# Mutations in a nanobody paired with ribosomal protein bS6

An aspartate on a surface helix is the most distinctive feature of this site: an acidic side chain with aliphatic neighbors, within reach of two different loops of the binder. It belongs to bS6, a protein of the small ribosomal subunit, here from Desulfobulbaceae bacterium A2. The binder is a nanobody, a single antibody domain that recognizes its target mainly through three loops, CDR1 to CDR3. The structures and the changes in binding described here are all computed by a prediction model; none has been measured in a laboratory.

Target sequence: MRRYETTFILRPGLGEAQFTEVIDRTVANITDGGGSIISLQRWGMRRLAYDIGKERQGYYVHIDHAAAPAVVAEMERIFKIDDRVLRFLSIKVAERITTAQAEQEVIRVAESRLQAERRAAEEAANPRDRDDD

Starting nanobody sequence: EVQLQASGGGFVQPGGSLRLSCAASGSISSLYEVGWFRQAPGKEREFVSAIDTKGGGKSYYADSVKGRFTISRDNSKNTVYLQMNSLRAEDTATYYCAPLTIYADRDPEDYWGQGTQVTVSS

Predicted complex (target, then binder):
């Protein structure tokens, strides 16, 4: 498998049920193809840097995942024909990742989030966090 | 938005067992992955275990609990469970359940909830 980061943008007027339907299908395509979700982020409603058709906003979703290239190709094919999807981009971030490595990355990303939250809390409590001694 | 509530904590002797529950206010499959985390007094919150709540239900464990803890789910009850066996004093902590999905607009306090206390004492 290869490691990818896929970002896709959904039409803003769909609502939560439709956002979930597209995300569910995308996740299912990855997992049914033998892949793994390393991280899923709902960035939510954001203003577009430029208009896409008539839309000035979109609902952003980011997935860090391990998948075969054919799974990503099929996922993108489906995005191209779905009018709920305004834009998508997949970036290959590693040529090889084993199932065991992907499982470790799930854990590592979960732990990295805890560290990021701790740093943010320390910054809020002490703006000069490297100033203990 | 789906809320998670951890419960089932308590007092137990070393070597004992407890089963924690993580109940969701809605469908857990829409969270994609749900994790257990813990925080002992004076320590950093740490990852314990996670399960995919959509698809085949792949499970993940921190090295410190592997072989002793088992995560499971019941999607019909919208609940994730953590079976904790062979408990040790170092397992004493407040246990939290949370989605691994990151919602950029959620307050960290709402994300973690209150947790459930597990105390392992001789």
């Amino acid at each position: 498998m290869r490691r990818y980061e896929t970002t896709f943008i959904l039409r803003p007027g769909l609502g939560e049920a439709q956002f979930t339907e597209v995300i569910d299908r995308t996740v299912a395509n990855i997992t049914d193809g033998g892949g793994s979700i390393i991280s899923l982020q709902r960035w939510g409603m954001r203003r577009l840097a430029y208009d896409i058709g008539k839309e000035r906003q979109g609902y952003y979703v980011h997935i860090d995942h391990a998948a075969a290239p054919a799974v990503v190709a099929e996922m993108e094919r489906i995005f191209k024909i779905d009018d709920r999807v305004l834009r998508f981009l997949s970036i290959k971030v590693a040529e090889r990742i084993t199932t065991a490595q992907a499982e470790q990355e799930v854990i590592r990303v979960a732990e990295s989030r805890l560290q990021a939250e701790r740093r943010a809390a320390e910054e809020a409590a002490n703006p000069r966090d490297r100033d203990d001694d | 938005e789906v809320q998670l509530q951890a419960s089932g904590g308590g007092f137990v002797q070393p070597g004992g067992s407890l089963r924690l529950s993580c109940a969701a206010s809605g469908s857990i499959s829409s969270l994609y992955e749900v994790g257990w985390f813990r925080q002992a007094p004076g320590k950093e919150r740490e990852f314990v275990s996670a399960i995919d709540t959509k698809g085949g239900g792949k499970s993940y464990y921190a090295d410190s609990v592997k072989g002793r803890f088992t995560i499971s789910r019941d999607n019909s009850k919208n609940t994730v469970y953590l079976q904790m066996n062979s408990l040790r004093a170092e397992d004493t902590a407040t246990y939290y359940c949370a989605p691994l999905t990151i919602y950029a607009d959620r307050d960290p306090e709402d994300y973690w909830g209150q947790g459930t206390q597990v105390t392992v004492s001789s």

Residues are numbered sequentially along each chain, not by an antibody scheme.

## The starting interface

The aspartate is target D24. In the starting model, binder Y32 (CDR1) hydrogen-bonds to it and packs against target I23, V27 and L40, while binder K54 (CDR2) forms a salt bridge with it. CDR3 runs beside a target strand: binder I102 and A104 make backbone-to-backbone hydrogen bonds with target L40 and R42. On another target helix, binder F47 and Y60 cover I107 and its neighbors, and binder K58 lies against E103. Further along, binder Y111 and W112 meet target R113, L114 and E117.

Each candidate below is compared with the working design, the best one so far. A mutation is carried forward only if it improves on that design.

## T101F

The first candidate changes T101, in CDR3 of the binder, to phenylalanine. The threonine is a small side chain resting against target L40.

The mutation is predicted to be severely damaging, and the working design keeps T101. The model gives the new phenylalanine no reliable placement. Its much larger ring probably does not fit where threonine did, even though the target residue there is hydrophobic.

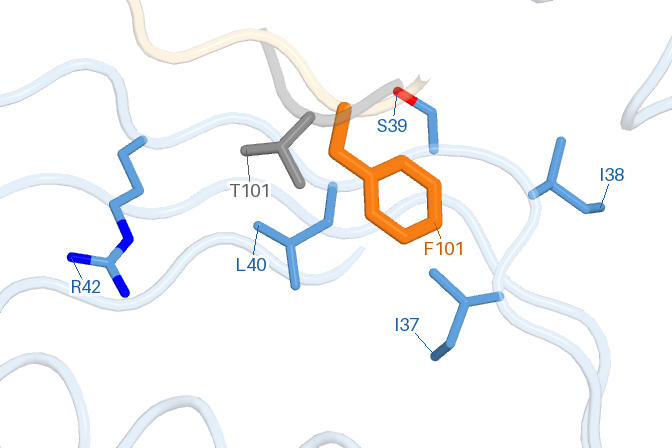
Close-up of T101F with target residues I37, I38, S39, L40 and R42 in blue, the old side chain in gray and the new one in orange. These views use one predicted model apiece and draw its polar contacts as dashes; a bond that most other predictions lack is treated as absent in the text.

## Y111E

Y111 lies late in CDR3, where it packs on target R113 and hydrogen-bonds to it. This candidate replaces the tyrosine with glutamate, exchanging an aromatic ring for a negative charge.

Computed binding goes down sharply, so Y111 stays. No dependable position emerges for the glutamate. An acid facing an arginine might look favorable, but the likely cost is the ring's packing surface, which the opposite charge does not appear to repay.

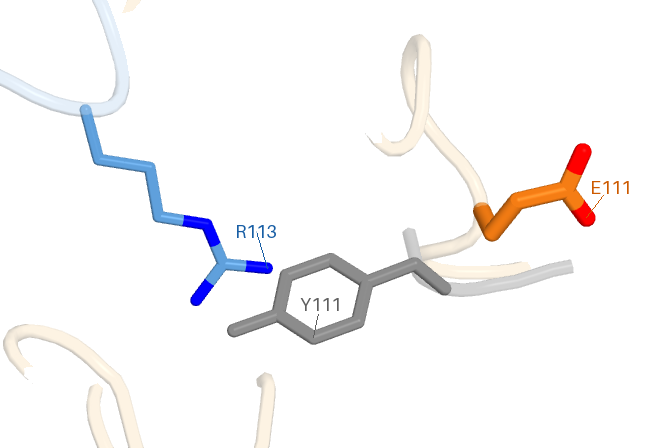
Close-up of Y111E, laid onto the earlier design's pose, with target residue R113.

## Y32W

The mutation here is in CDR1, at the tyrosine that packs on target I23, D24, V27 and L40 and hydrogen-bonds to D24. Tryptophan keeps an aromatic side chain but is larger and lacks the hydroxyl group.

The candidate is a far poorer predicted binder than the working design, which is left unchanged. The tryptophan has no trustworthy modelled pose. Aromatic character alone seems insufficient; the added size, the missing hydroxyl or both may be at fault.

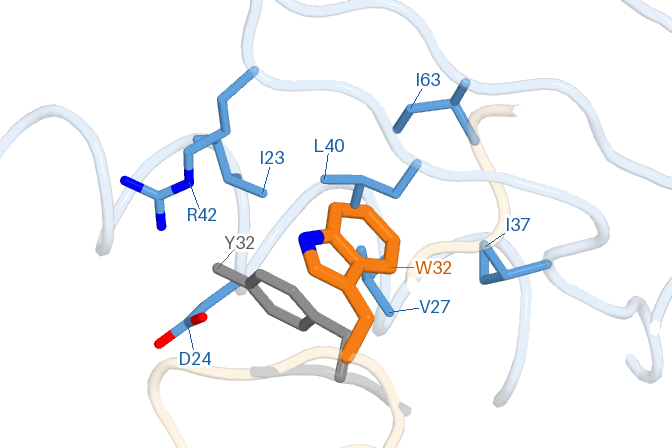
Close-up of Y32W, laid onto the earlier design's pose, with target residues including I23, D24, V27 and L40.

## K58R

K58, in CDR2, packs against target E103 without a modelled salt bridge. Arginine retains the positive charge on a broader, flatter head group.

This mutation is expected to enhance affinity, and R58 enters the working design. The arginine still packs on E103 and now forms a salt bridge with it, a plausible source of the gain. Elsewhere, binder S30 gains a hydrogen bond to target D24, while binder E44 loses its salt bridge with target R118.

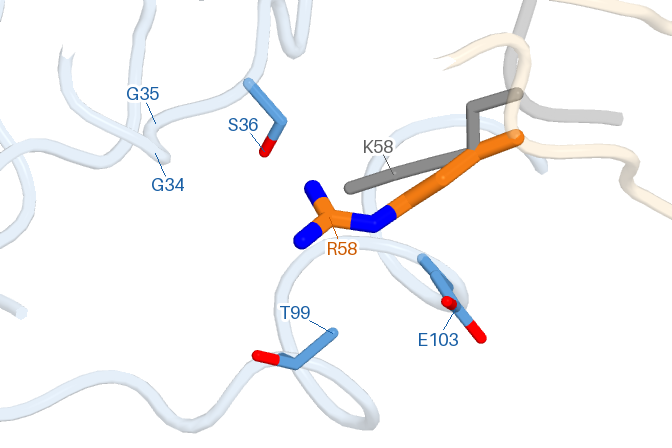
Close-up of K58R with target residues G34, G35, S36, T99 and E103.

## Y32E

With R58 in place, Y32 holds the same packing contacts and also hydrogen-bonds to both the side chain and the backbone of target D24. The next candidate puts glutamate here.

The calculation strongly disfavors it, and Y32 remains. The glutamate cannot be placed with any certainty. It gives up the aromatic surface and would bring a negative charge close to the negative D24, so repulsion is a reasonable inference.

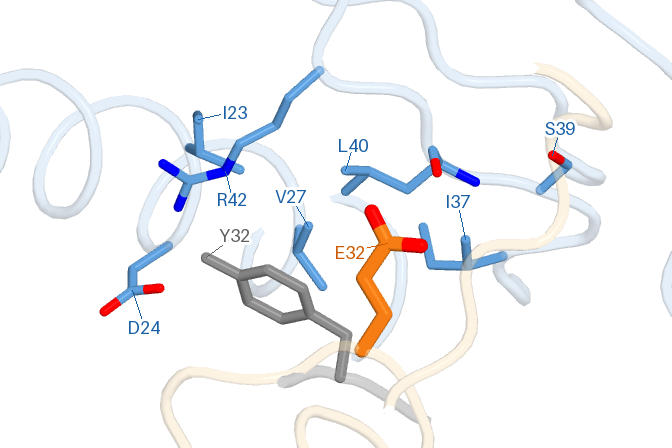
Close-up of Y32E, laid onto the earlier design's pose, with target residues including I23, D24, V27 and L40.

## R58L

This candidate returns to CDR2 and replaces R58, which packs on target E103 and is salt-bridged to it, with the uncharged, hydrophobic leucine.

A large loss of affinity is predicted, so R58 is retained. Leucine makes only slight contact with target S36, and the link to E103 is gone. The salt bridge between binder E44 and target R118 returns, but does not make up the difference. Losing a positive charge opposite E103 is the likeliest reason.

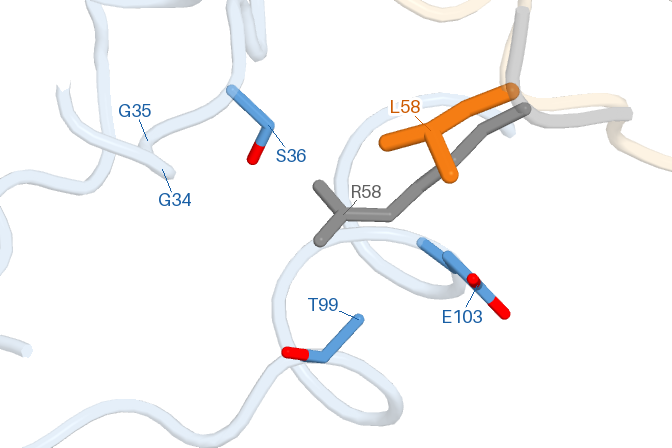
Close-up of R58L with target residues G34, G35, S36, T99 and E103.

## K54G

K54, also in CDR2, now packs on target D24, V27 and A28. Glycine would remove the side chain altogether.

K54G is predicted to be highly damaging, and the lysine stays. The model is unsure of the local arrangement around G54. With no side chain, glycine cannot supply the lysine's contacts along the helix, and it may also loosen the loop.

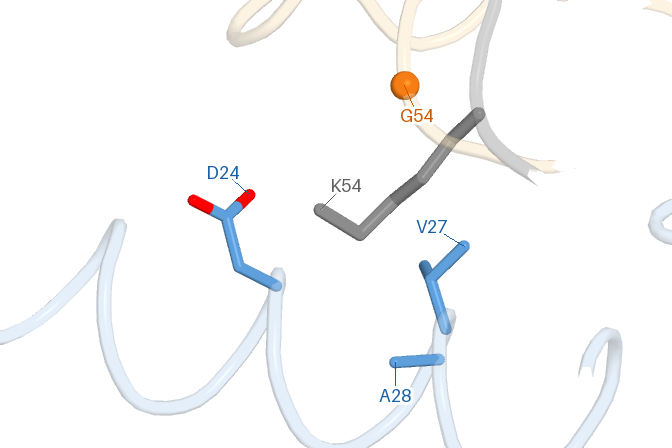
Close-up of K54G with target residues D24, V27 and A28.

## S30N

In the working design, S30 of CDR1 hydrogen-bonds to target D24. Asparagine is larger but also polar and able to hydrogen-bond.

Computed binding nevertheless falls a long way, and S30 is kept. N30 only grazes target T20 and D24, without the hydrogen bond, while binder E44 regains its salt bridge with target R118. The loss of one hydrogen bond hardly seems enough for so large a drop, and the contacts do not show what else is wrong.

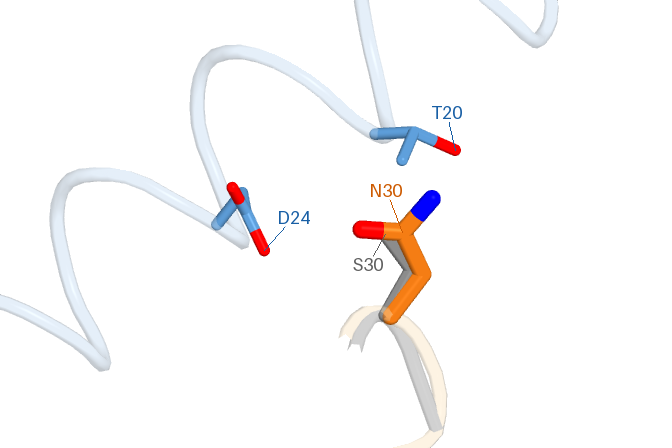
Close-up of S30N with target residues T20 and D24.

## E33R

E33 sits in CDR1 and has only loose contact with target I37, I38 and V106. Changing it to arginine reverses the charge and lengthens the side chain.

The candidate is a better predicted binder, and R33 joins R58 in the working design. Its side chain hydrogen-bonds to the backbone of target I37 and I38 and packs on V106. In exchange, S30 loses its hydrogen bond to D24, and K54 no longer packs on V27 or A28. The new contacts probably outweigh those losses.

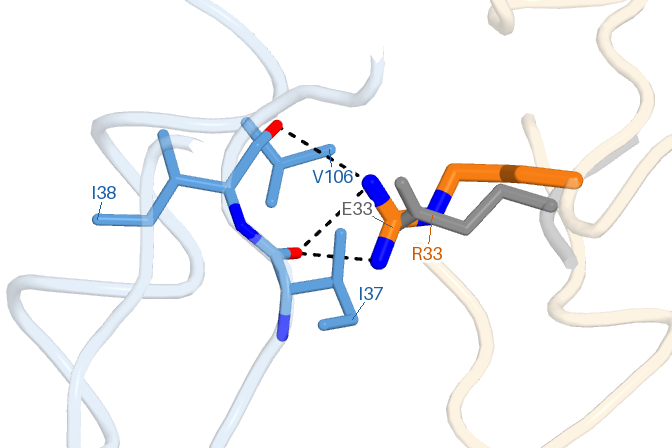
Close-up of E33R with target residues I37, I38 and V106.

## I102M

I102, in CDR3, packs its side chain on target Q41 and R113 while its backbone hydrogen-bonds with L40 and R42. Methionine is also hydrophobic, but longer and more flexible.

The mutation is expected to reduce affinity, and I102 remains. M102 keeps every one of these contacts, so they do not account for the decline directly. The visible change is nearby, where binder Y111 loses its hydrogen bond to target R113; the flexible methionine may be disturbing that neighborhood.

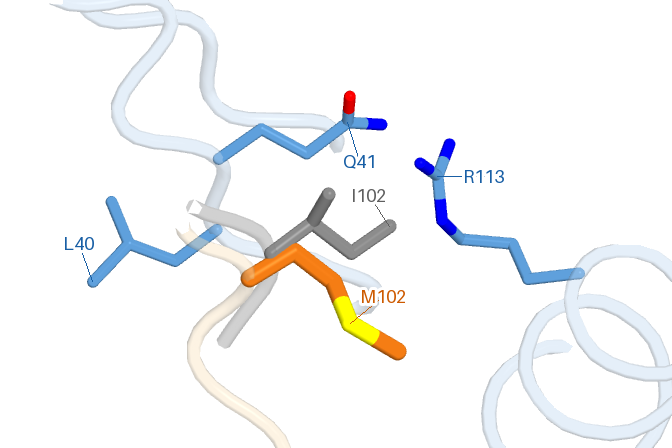
Close-up of I102M with target residues L40, Q41 and R113.

## D107S

D107 is a CDR3 residue with no steady contact with the target. Serine removes its negative charge and shortens the side chain.

The mutation is predicted to be tolerated, with computed binding essentially unchanged. Without an improvement it is not adopted. S107 also lacks a lasting target contact, which fits a position outside the modelled interface.

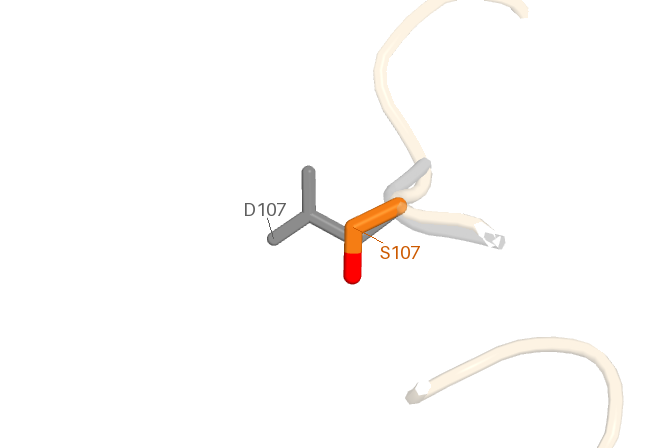
Close-up of D107S, where no target residue is close enough to be drawn.

## I102A

Alanine at position 102 keeps a hydrophobic side chain but cuts it down to a single methyl group. The isoleucine it replaces packs on target Q41 and R113.

The result is a much poorer predicted binder, so I102 stays. The backbone hydrogen bonds with L40 and R42 survive, as does packing on Q41, but contact with R113 disappears. Alanine is probably too small to fill the space that isoleucine occupies.

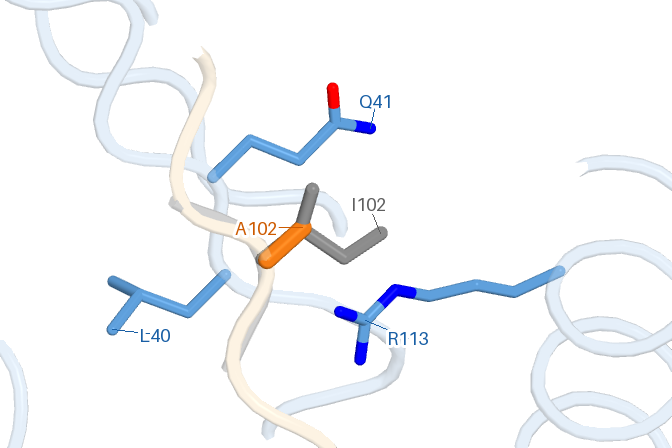
Close-up of I102A with target residues L40, Q41 and R113.

## K54Y

Since R33 was adopted, K54 has only a light contact with target D24. This candidate replaces the lysine with tyrosine, trading charge for an aromatic ring.

The calculation favors neither version, and the working design keeps K54. Y54 packs on target V27 and T31, and S30 recovers its hydrogen bond to D24, but binder F47 stops packing on target E111. These gains and losses may roughly cancel.

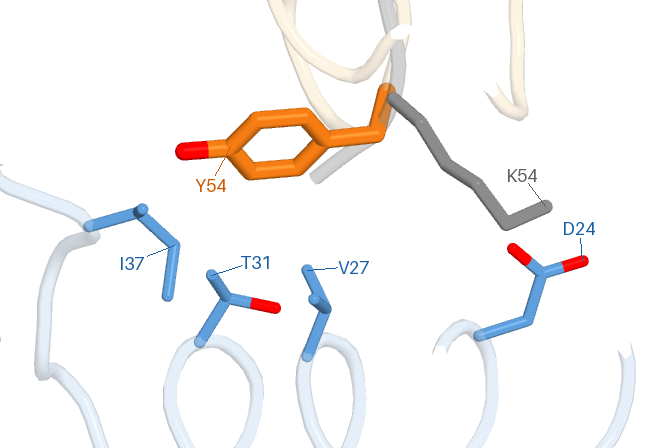
Close-up of K54Y with target residues D24, V27, T31 and I37.

## G55R

G55 lies at the tip of CDR2, lightly touching target T31. Arginine introduces a long, positively charged side chain.

Predicted affinity drops heavily, and the glycine is retained. R55 does form a salt bridge with target D32, yet the whole binder shifts in the model and I102 loses its packing on R113. The bulky new side chain may gain its local contact by displacing a better overall fit.

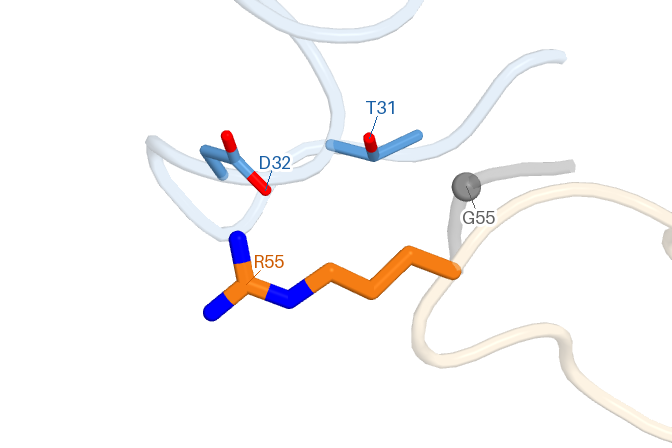
Close-up of G55R with target residues T31 and D32.

## Y32R

Arginine at position 32 offers a positive charge near target D24, in place of the tyrosine that hydrogen-bonds to D24 and packs on I23, V27 and L40.

This is strongly disfavored by the calculation, leaving Y32 in place. The model finds no convincing position for the arginine. Charge attraction to D24 evidently does not compensate in the prediction, probably because the aromatic packing is lost.

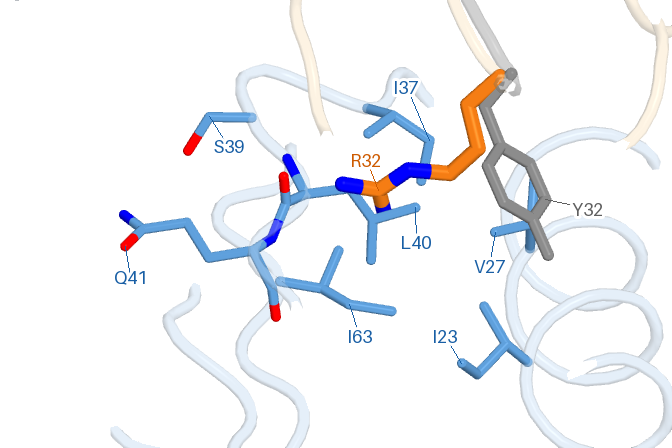
Close-up of Y32R, laid onto the earlier design's pose, with target residues including I23, V27, I37 and L40.

## Y32S

Serine at the same CDR1 position keeps a hydroxyl group but dispenses with the tyrosine's ring, and with it the broad surface against I23, V27 and L40.

Computed binding again goes down by a large margin, and Y32 is kept. S32 has no well-defined pose. A hydroxyl on so short a side chain is apparently no substitute for the complete tyrosine.

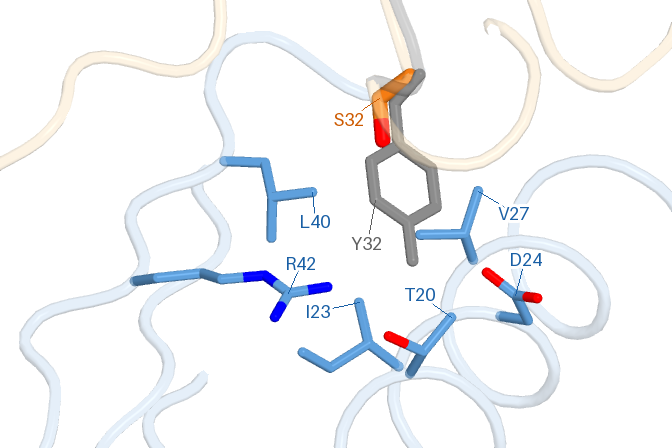
Close-up of Y32S, laid onto the earlier design's pose, with target residues including I23, D24, V27 and L40.

## G56P

G56, in CDR2, brushes against target T31. Proline would make this flexible stretch of the loop more rigid.

The change is predicted to be neutral, so G56 stays in the working design. P56 has no lasting contact with the target, and F47 loses its packing on E111. Since the glycine contributed little contact, a small net effect is unsurprising.

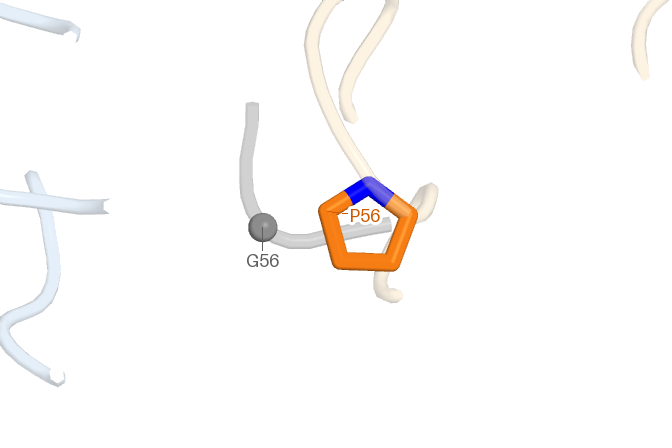
Close-up of G56P, with the old binder laid onto the new pose and no target residue close enough to be drawn.

## The final design

The best design carries K58R and E33R, and is predicted to bind far better than the starting nanobody.

Final nanobody sequence: EVQLQASGGGFVQPGGSLRLSCAASGSISSLYRVGWFRQAPGKEREFVSAIDTKGGGRSYYADSVKGRFTISRDNSKNTVYLQMNSLRAEDTATYYCAPLTIYADRDPEDYWGQGTQVTVSS

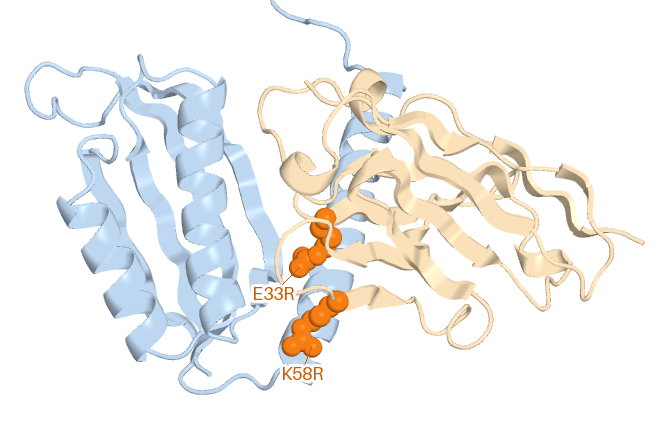
The whole final complex, with the target in pale blue, the binder in pale orange and the side chains that differ from the start as orange spheres.

## What this target wants from a binder

The predictions favor a tyrosine at binder position 32, facing target D24 and its aliphatic neighbors. Tryptophan, glutamate, arginine and serine all fare much worse, suggesting that ring and hydroxyl are needed together. At position 58 they favor a positive charge opposite E103, with arginine better than lysine and leucine much worse. At position 33, arginine is preferred to glutamate, probably because it reaches the exposed backbone of I37 and I38.

In CDR3, I102 suits its place beside Q41 and R113 better than methionine and far better than alanine, even though the backbone pairing survives both changes. The small T101 is preferred to phenylalanine beside L40, and the aromatic Y111 to glutamate beside R113.

CDR2 calls for more caution. Position 54 accepts lysine or tyrosine but not glycine, although these were tested in different working designs. A large charged residue at position 55 is best avoided, despite the salt bridge it can form. S30 is preferred to asparagine for reasons that remain unclear, since its hydrogen bond to D24 is absent from the final model. Positions 56 and 107 appear to matter little for the changes tried. Overall, the predictions reward matching charge and shape together; an attractive charge alone does not rescue a side chain that fits poorly.